The target is L-threonylcarbamoyladenylate synthase from a Chloroflexota bacterium, an enzyme involved in tRNA modification.

Target sequence: MAEIISQSDGQALDLAVGALKAGELVVYPTDTVYGLGAAAGNEEAVKRLFVAKGRSPWKAVPLLVADAMMATGVAEITPVAHKLMAALWPGALTIVMRRLDSYHSAALAGGDTVALRVPDHDFARDMIAALGEPVVGTSANRSGGRVAVSAAEAAFQFGEMVAVAVDGGRATGVESTILDITQGGGPVIVRDGAVTQEEIETALGRPLGAAGEKKEAAE

Starting binder, a 67-residue minibinder: GPSDEDRRAFRRLAPIIRDAGASPEDLLEERDFVDALFDQIADIEDADLRARLGYLWYEKLDEKRAQ

Predicted complex (target, then binder):
């Protein structure tokens, strides 16, 4: 069973960051759901995270960044990405972007894209900033299972696989919206979530249009 | 320890592996096979059992990639 520590405990940040730097897994609060984290640049830690979730190695997981500057070291920031980041980050919008050729993480499952978000959560951003690199930002549950809204609920699912679980109180349970801006027909909402289509359209200054539909039919 | 539901999930792995036939290693390049295998592993609630099976199949994937 993971050690559970309140985010308001003076040792919580150091314990979480120390675990991440040691290649261990951390459960942490966010503005949406509880996250299961590994240092994105640590191949063994990322593998441990996938194993803990029972996740197929072909299914990439999103990354959290502390701010837009960290995002510039990971992904190509197009004019569309810049508008979304400026208007909606920190916040519950995950943006799928083309990764930089120079950026590598096992979390991306060998793909050319990366899903990024700056969480609207002080502890989460402070942890990522102190770590100094992106953290894996997948939900703290078995792959395909129900999202966790408490640290205890999340930690229970992973047993000894998680070193530290940070208690930030009850999460909303509403996941981030995922917007893919890499498609040739323009931005596409891949997952509905806490940020609405109207908020995205306001940030972009235009409607998303028909290009964002029909993904389900192709599968 | 493992629940009855975990034991059912574990037993569901056997048909997937058996249907692969004599060369399951060749199917490790097949996304659908790997995804189906890990979907069953993810259904295992016992974290220790899930981890042991996950590491087993990740080791086999690593061996295939090294070839």
């Amino acid at each position: 069973m993971a050690e559970i520590i309140s985010q308001s405990d003076g040792q919580a940040l150091d314990l979480a960051v120390g675990a991440l730097k040691a290649g261990e897994l951390v459960v942490y609060p966010t503005d949406t759901v509880y996250g299961l984290g590994a240092a994105a640049g640590n191949e063994e830690a990322v593998k441990r995270l996938f194993v803990a979730k029972g996740r197929s190695p072909w299914k990439a997981v999103p990354l959290l960044v502390a701010d837009a500057m960290m995002a510039t070291g990971v992904a190509e920031i197009t004019p569309v990405a810049h508008k979304l980041m400026a208007a909606l980050w920190p916040g519950a919008l995950t943006i799928v972007m083309r990764r930089l050729d120079s950026y590598h993480s096992a979390a991306l499952a060998g793909g050319d894209t990366v899903a990024l978000r700056v969480p609207d959560h002080d502890f989460a951003r402070d942890m990522i900033a102190a770590l100094g690199e992106p953290v894996v930002g997948t939900s703290a549950n078995r792959s395909g299972g129900r999202v966790a809204v408490s640290a205890a609920e999340a930690a229970f699912q992973f047993g000894e696989m998680v070193a530290v679980a940070v208690d930030g109180g009850r999460a909303t349970g509403v996941e981030s919206t995922i917007l893919d801006i890499t498609q040739g027909g323009g931005p596409v909402i891949v997952r509905d979530g806490a940020v609405t289509q109207e908020e995205i359209e306001t940030a972009l200054g235009r409607p998303l249009g028909a290009a964002g539909e029909k993904k389900e039919a192709a599968e | 320890g493992p629940s009855d539901e975990d034991r059912r999930a574990f037993r569901r792995l056997a048909p997937i592996i058996r249907d692969a036939g004599a060369s399951p290693e060749d199917l490790l390049e097949e996304r659908d096979f790997v995804d189906a295998l890990f979907d069953q592993i993810a259904d295992i609630e016992d974290a220790d059992l899930r981890a042991r099976l996950g590491y087993l199949w990740y080791e086999k994937l690593d061996e295939k990639r090294a070839q």

The site centres on a target helix and the loop after it, Lys47 to Lys59, flanked by Arg142, Ser143 and the stretch from Gln157 to Met161. The binder meets it with its second and third helices. Every structure and effect here comes from a computer model's assessment of the interface, not from measurement. Each mutant is built on and compared with the best design so far, the incumbent.

## Mutant 1: p.Arg50Lys

Problem: The binder's Arg50, in helix 3, hydrogen-bonds to the target backbone at Ala52 and Gln157 and lies against Gly54 and the like-charged Arg142. Can lysine stand in?

Solution: The mutant scores far below the starting design, and no reliable binding pose emerges. Lysine keeps the charge, but probably cannot bridge the backbone carbonyls as arginine's broad guanidinium group does.

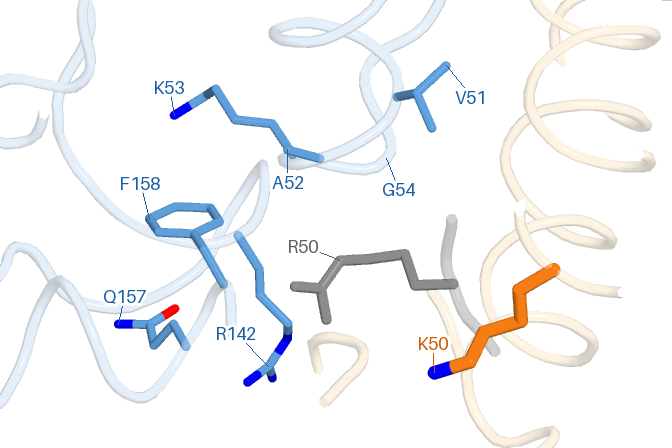
The p.Arg50Lys swap on the incumbent's pose, with the old side chain gray, the new one orange, and target residues including Ala52 and Gln157 blue. Each close-up shows one of several predicted models, with close polar atoms joined by dashes; only those that persist from model to model count as bonds in the text.

## Mutant 2: p.Arg50Leu

Problem: Leucine removes both Arg50's hydrogen bonds and its positive charge beside target Arg142. How does that trade work out?

Solution: The predicted effect is strongly negative, leaving the binder's placement uncertain. Any relief from repulsion seems too small to pay for the lost bonds.

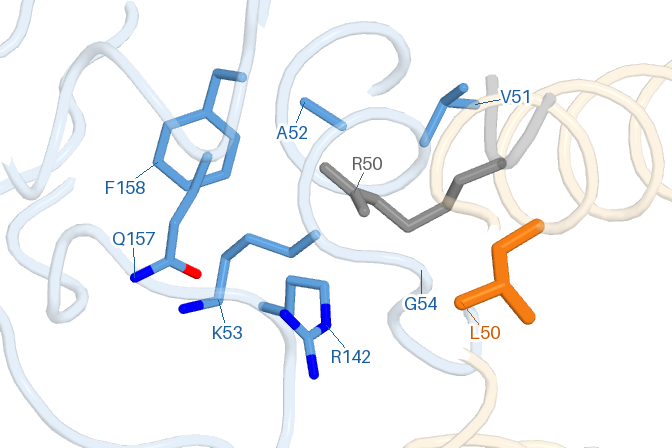
Here p.Arg50Leu is overlaid on the incumbent's pose near target Ala52, Arg142 and Gln157.

## Mutant 3: p.Asp35Tyr and p.Ala47Trp

Problem: Asp35 in binder helix 2 hydrogen-bonds to target Ser56, while Ala47 in helix 3 touches target Phe158. What if both become aromatic?

Solution: This is a much poorer predicted binder, with no dependable pose. A lost hydrogen bond or crowding could be responsible, but neither swap can be singled out.

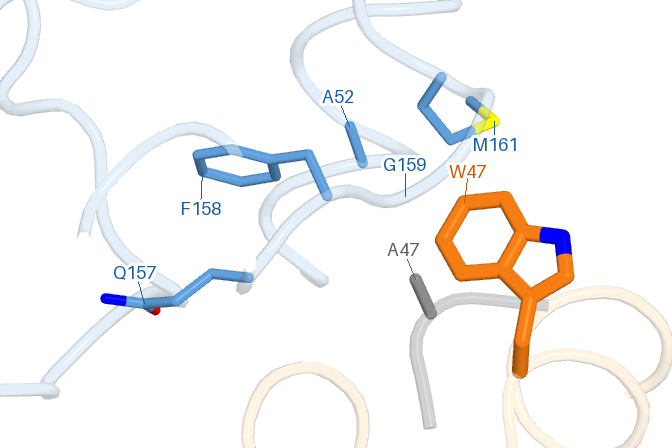
The p.Ala47Trp swap on the incumbent's pose, beside target Phe158 and Met161.

## Mutant 4: p.Ala51Glu

Problem: The binder's Ala51, in helix 3, rests against target Met161. What does a longer, acidic side chain do here?

Solution: It scores far above the starting design and becomes the incumbent. Glu51 reaches target Val51 as well as Met161. The binder's Asp35 gains contact with target Lys59, and its Trp57 with target Pro57. Meanwhile, binder Tyr58 and Leu61 leave Pro57, and Tyr58 loses its hydrogen bond to the target's Arg55 backbone. The gain may reflect this resettling, or an acid suiting a generally basic site.

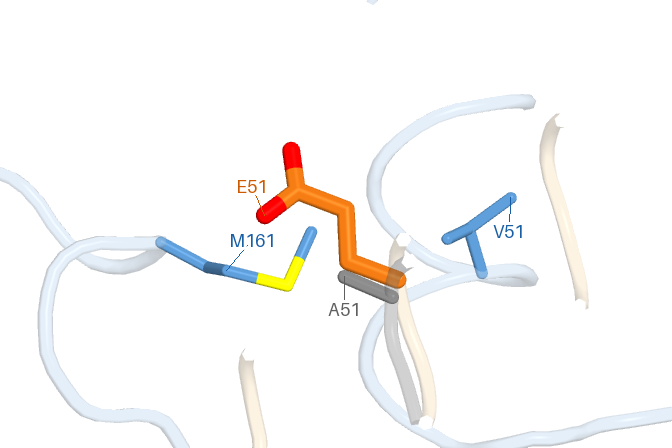
A close-up of p.Ala51Glu with target Val51 and Met161.

## Mutant 5: p.Ala36Arg and p.Trp57Tyr

Problem: Ala36 in binder helix 2 has no lasting target contact, while Trp57 in helix 3 leans on target Pro57 and Trp58. How do arginine and tyrosine fare?

Solution: The pair is predicted to bind much worse. Arg36 finds no steady partner, and Tyr57 keeps only Pro57. Binder Ala47 also loses target Phe158, and Arg50 its bond to target Ala52. The smaller ring may loosen the fit, though this mutant cannot separate the swaps.

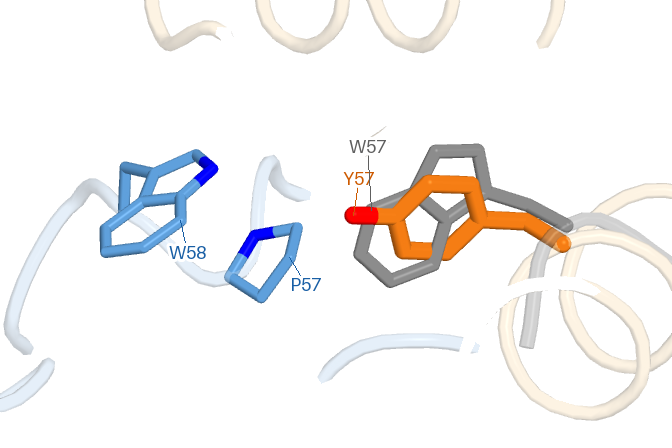
The p.Trp57Tyr swap beside target Pro57 and Trp58.

## Mutant 6: p.Asp43Glu and p.Trp57Tyr

Problem: Asp43 in binder helix 2 only grazes target Arg142. What if it lengthens while Trp57, against target Pro57 and Trp58, becomes tyrosine?

Solution: The combination is predicted to be strongly deleterious, and its pose is unresolved. Suspicion falls on the tyrosine shared with mutant 5, though either swap could contribute.

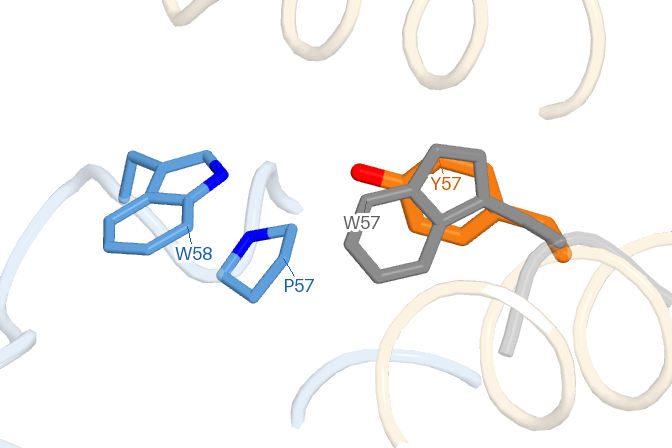
Target Pro57 and Trp58 with the p.Trp57Tyr swap of mutant 6.

## Mutant 7: p.Trp57Tyr

Problem: What happens when the binder's Trp57, which touches target Pro57 and Trp58, is the only residue changed?

Solution: The mutant scores far below the incumbent and cannot be placed reliably. In this background tyrosine alone is enough to cause the drop, perhaps because it covers less of the target loop.

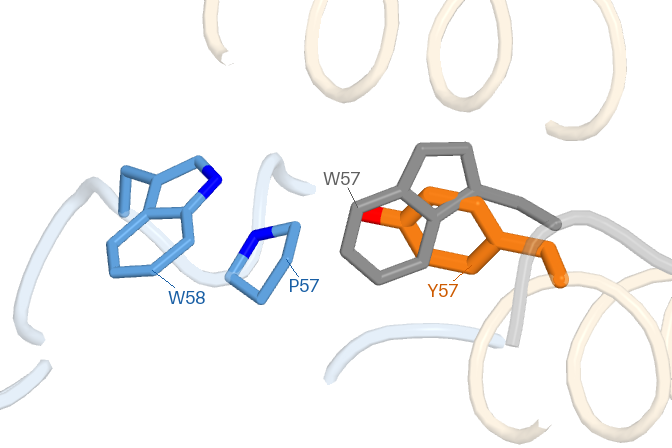
The lone p.Trp57Tyr swap with target Pro57 and Trp58.

## Mutant 8: p.Phe38Thr

Problem: Phe38 in binder helix 2 lies along the target's Gly54, Arg55, Ser56 and Pro57. Does small, polar threonine suit that loop?

Solution: Predicted binding is much worse, with no clear pose. A flat ring can cover backbone and proline together, which threonine is probably too short to do.

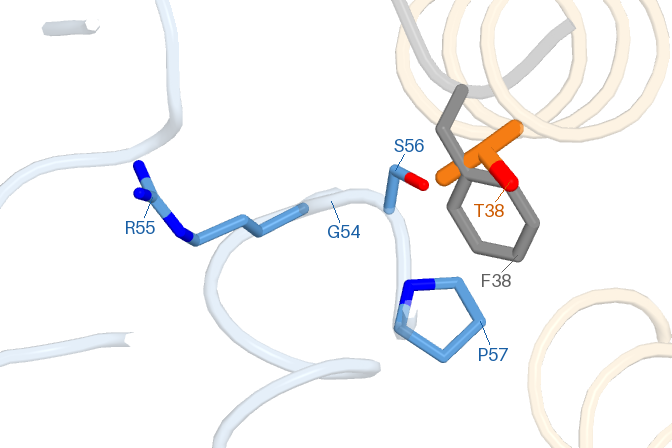
The p.Phe38Thr swap along target Gly54 to Pro57.

## Mutant 9: p.Asp35Ser

Problem: The binder's Asp35 now touches target Lys59 besides hydrogen-bonding to Ser56. Can serine, another hydrogen-bonding residue, do the job?

Solution: The predicted effect is large and negative, and no trustworthy complex forms in the model. Serine may lack the reach for Ser56, and it offers no negative charge near Lys59.

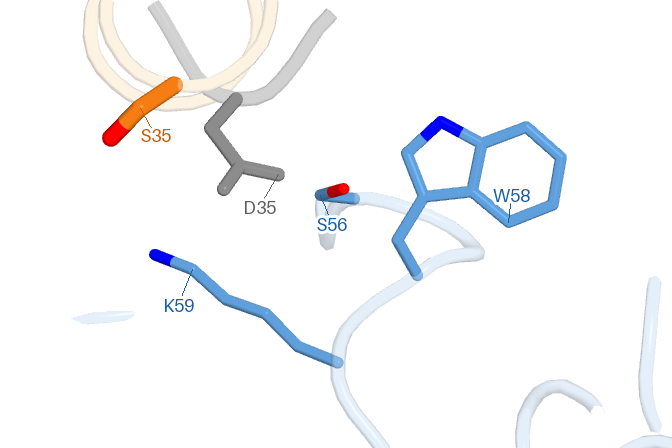
Here p.Asp35Ser is laid onto the incumbent's pose near target Ser56 and Lys59.

## Mutant 10: p.Arg50Asp

Problem: Binder Arg50 still bonds to the backbone of target Ala52 and Gln157, close to Arg142. What does reversing its charge do?

Solution: The result is a far poorer predicted binder of uncertain orientation. Aspartate might complement Arg142, but it is short and cannot donate hydrogen bonds to carbonyls, which likely matters more.

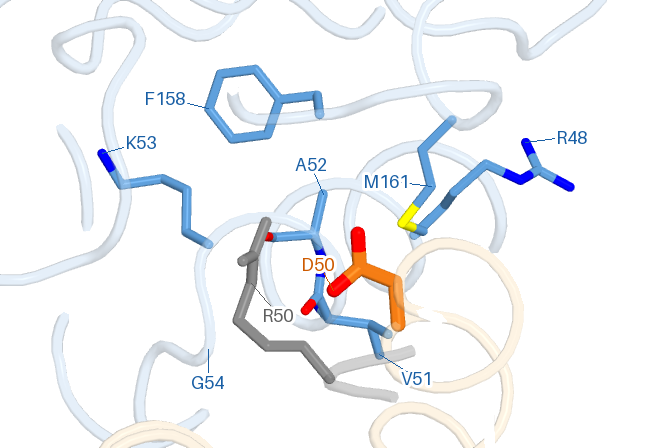
The p.Arg50Asp swap on the incumbent's pose, near target Ala52, Gly54 and Phe158.

## Mutant 11: p.Arg31Glu

Problem: Arg31 in binder helix 2 rests on target Trp58. Does glutamate fit this edge of a basic site?

Solution: It scores far below the incumbent, without a convincing pose. Aromatic faces attract cations, so arginine plausibly suits the tryptophan better than an acid does.

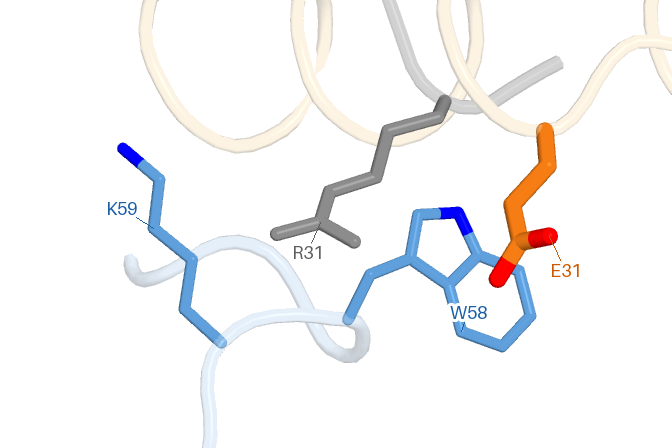
An overlay of p.Arg31Glu on the incumbent's pose, with target Trp58 and Lys59.

## Mutant 12: p.Asp43Glu and p.Tyr55Phe

Problem: Binder Asp43 brushes target Arg142, and Tyr55 in helix 3 sits against target Val51. What comes of two conservative swaps?

Solution: Together they are predicted to be highly deleterious, leaving the pose in doubt. The contacts do not explain this, since phenylalanine keeps the ring and Asp43 is peripheral.

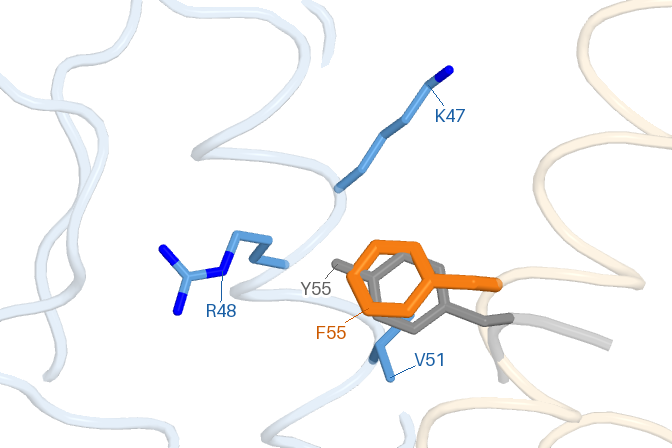
The p.Tyr55Phe swap with target Lys47, Arg48 and Val51.

## Mutant 13: p.Glu30Asp and p.Trp57Tyr

Problem: Glu30, in the binder loop before helix 2, hardly reaches target Trp58, while binder Trp57 contacts both Pro57 and Trp58. What if both side chains shrink?

Solution: The pair is predicted to bind much better and becomes the incumbent. Asp30 still only skims Trp58, and Tyr57 touches just Pro57. Since Asp30 is the sole difference from mutant 7, it accounts for the turnaround when Tyr57 is present, although the contacts do not show why. Its effect alongside Trp57 is untested.

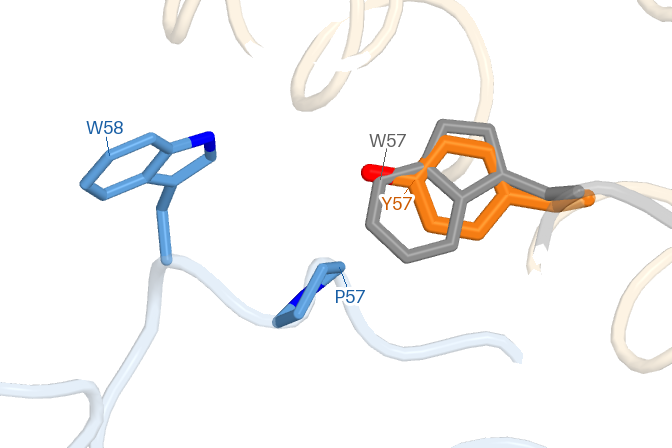
The p.Trp57Tyr swap of mutant 13 beside target Pro57 and Trp58.

## Mutant 14: p.Glu51Ala

Problem: The binder's Glu51 touches target Val51 and Met161. With Asp30 and Tyr57 in place, what does a return to alanine do?

Solution: The swap is predicted to be beneficial and is carried forward. Ala51 keeps only Met161, but binder Tyr55 now reaches that methionine too, and Arg50 settles against target Gly54. Alanine may allow a closer fit here. Given mutant 4, the preference apparently depends on the rest of the binder.

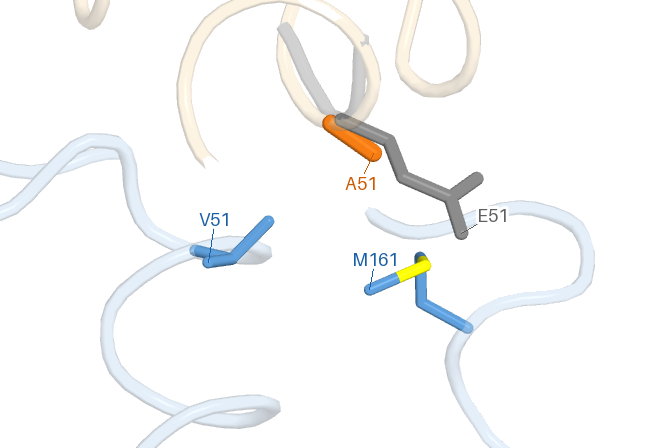
A close-up of p.Glu51Ala with target Val51 and Met161.

## Mutant 15: p.Arg50Tyr and p.Tyr55Val

Problem: Binder Arg50 bridges the target backbone at Ala52 and Gln157, and Tyr55 covers target Val51 and Met161. How do tyrosine and valine compare?

Solution: They score far below the incumbent, and the binder has no settled placement. Lost hydrogen bonds and reduced hydrophobic cover could both contribute.

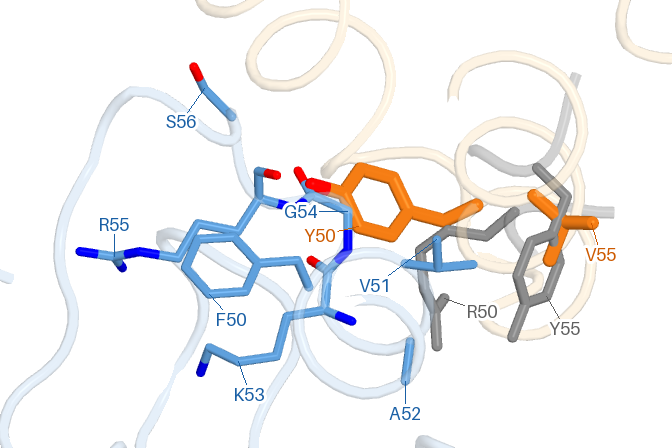
Both p.Arg50Tyr and p.Tyr55Val on the incumbent's pose, near target Val51, Ala52 and Gly54.

## Mutant 16: p.Arg50Met and p.Gly54Trp

Problem: The binder's own Gly54 lightly touches target Val51, one helical turn from Arg50 and its bonds to the target backbone. What do two hydrophobic replacements bring?

Solution: The predicted effect is strongly negative, with no credible pose. Methionine cannot reproduce arginine's bonds and tryptophan may crowd the target helix, but their shares are unknown.

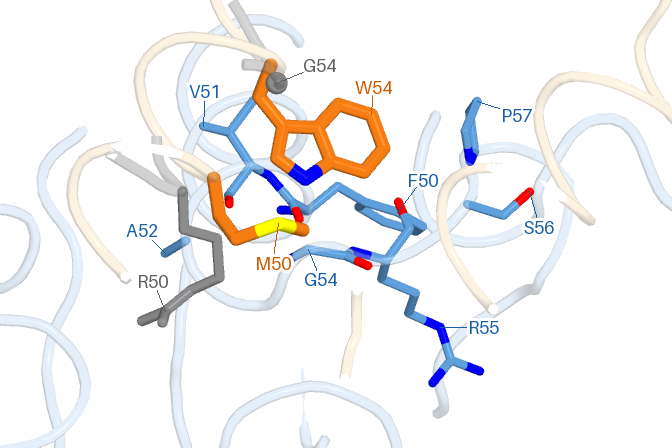
Both p.Arg50Met and p.Gly54Trp on the incumbent's pose, near target Phe50, Val51 and Ala52.

## What the target wants

The best design overall is mutant 14, which scores far above the start and differs from it only by p.Glu30Asp and p.Trp57Tyr.

Final sequence: GPSDEDRRAFRRLAPIIRDAGASPEDLLEDRDFVDALFDQIADIEDADLRARLGYLYYEKLDEKRAQ

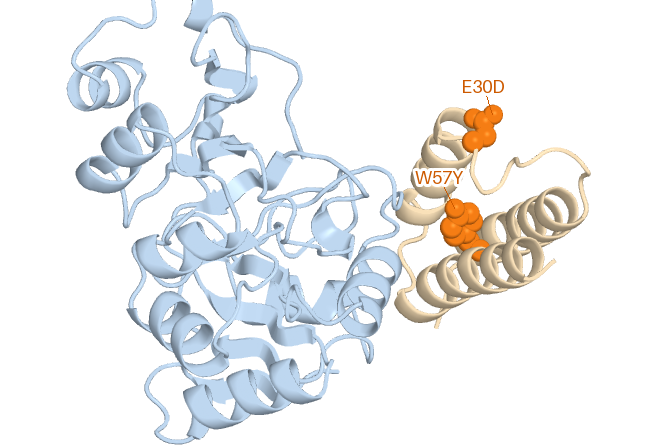
The final complex, with the target pale blue, the binder pale orange, and the changed side chains, Asp30 and Tyr57, as orange spheres.

The predictions favor arginine at binder position 50, donating hydrogen bonds to the target backbone despite the nearby Arg142. Along the target's Gly54 to Lys59 loop, they favor a broad ring at binder position 38, aspartate at 35 and arginine at 31. The binder's Ala51 and Tyr55 cover the hydrophobic patch at target Val51 and Met161. Binder Val34, Ala42, Tyr58 and Asp39, which forms a salt bridge with target Lys59, also belong to the confidently modelled interface, but no mutant tests them.

The predictions argue against replacing Arg50, even with lysine, shrinking Phe38, neutralizing Asp35 or reversing Arg31's charge. Bulk at binder positions 47 and 54 and changes at 43 and 55 look unfavorable too, though only paired swaps support that. Positions 30, 51 and 57 are best judged together: Tyr57 is favored only with Asp30, and Ala51 scores above glutamate once that pair is present.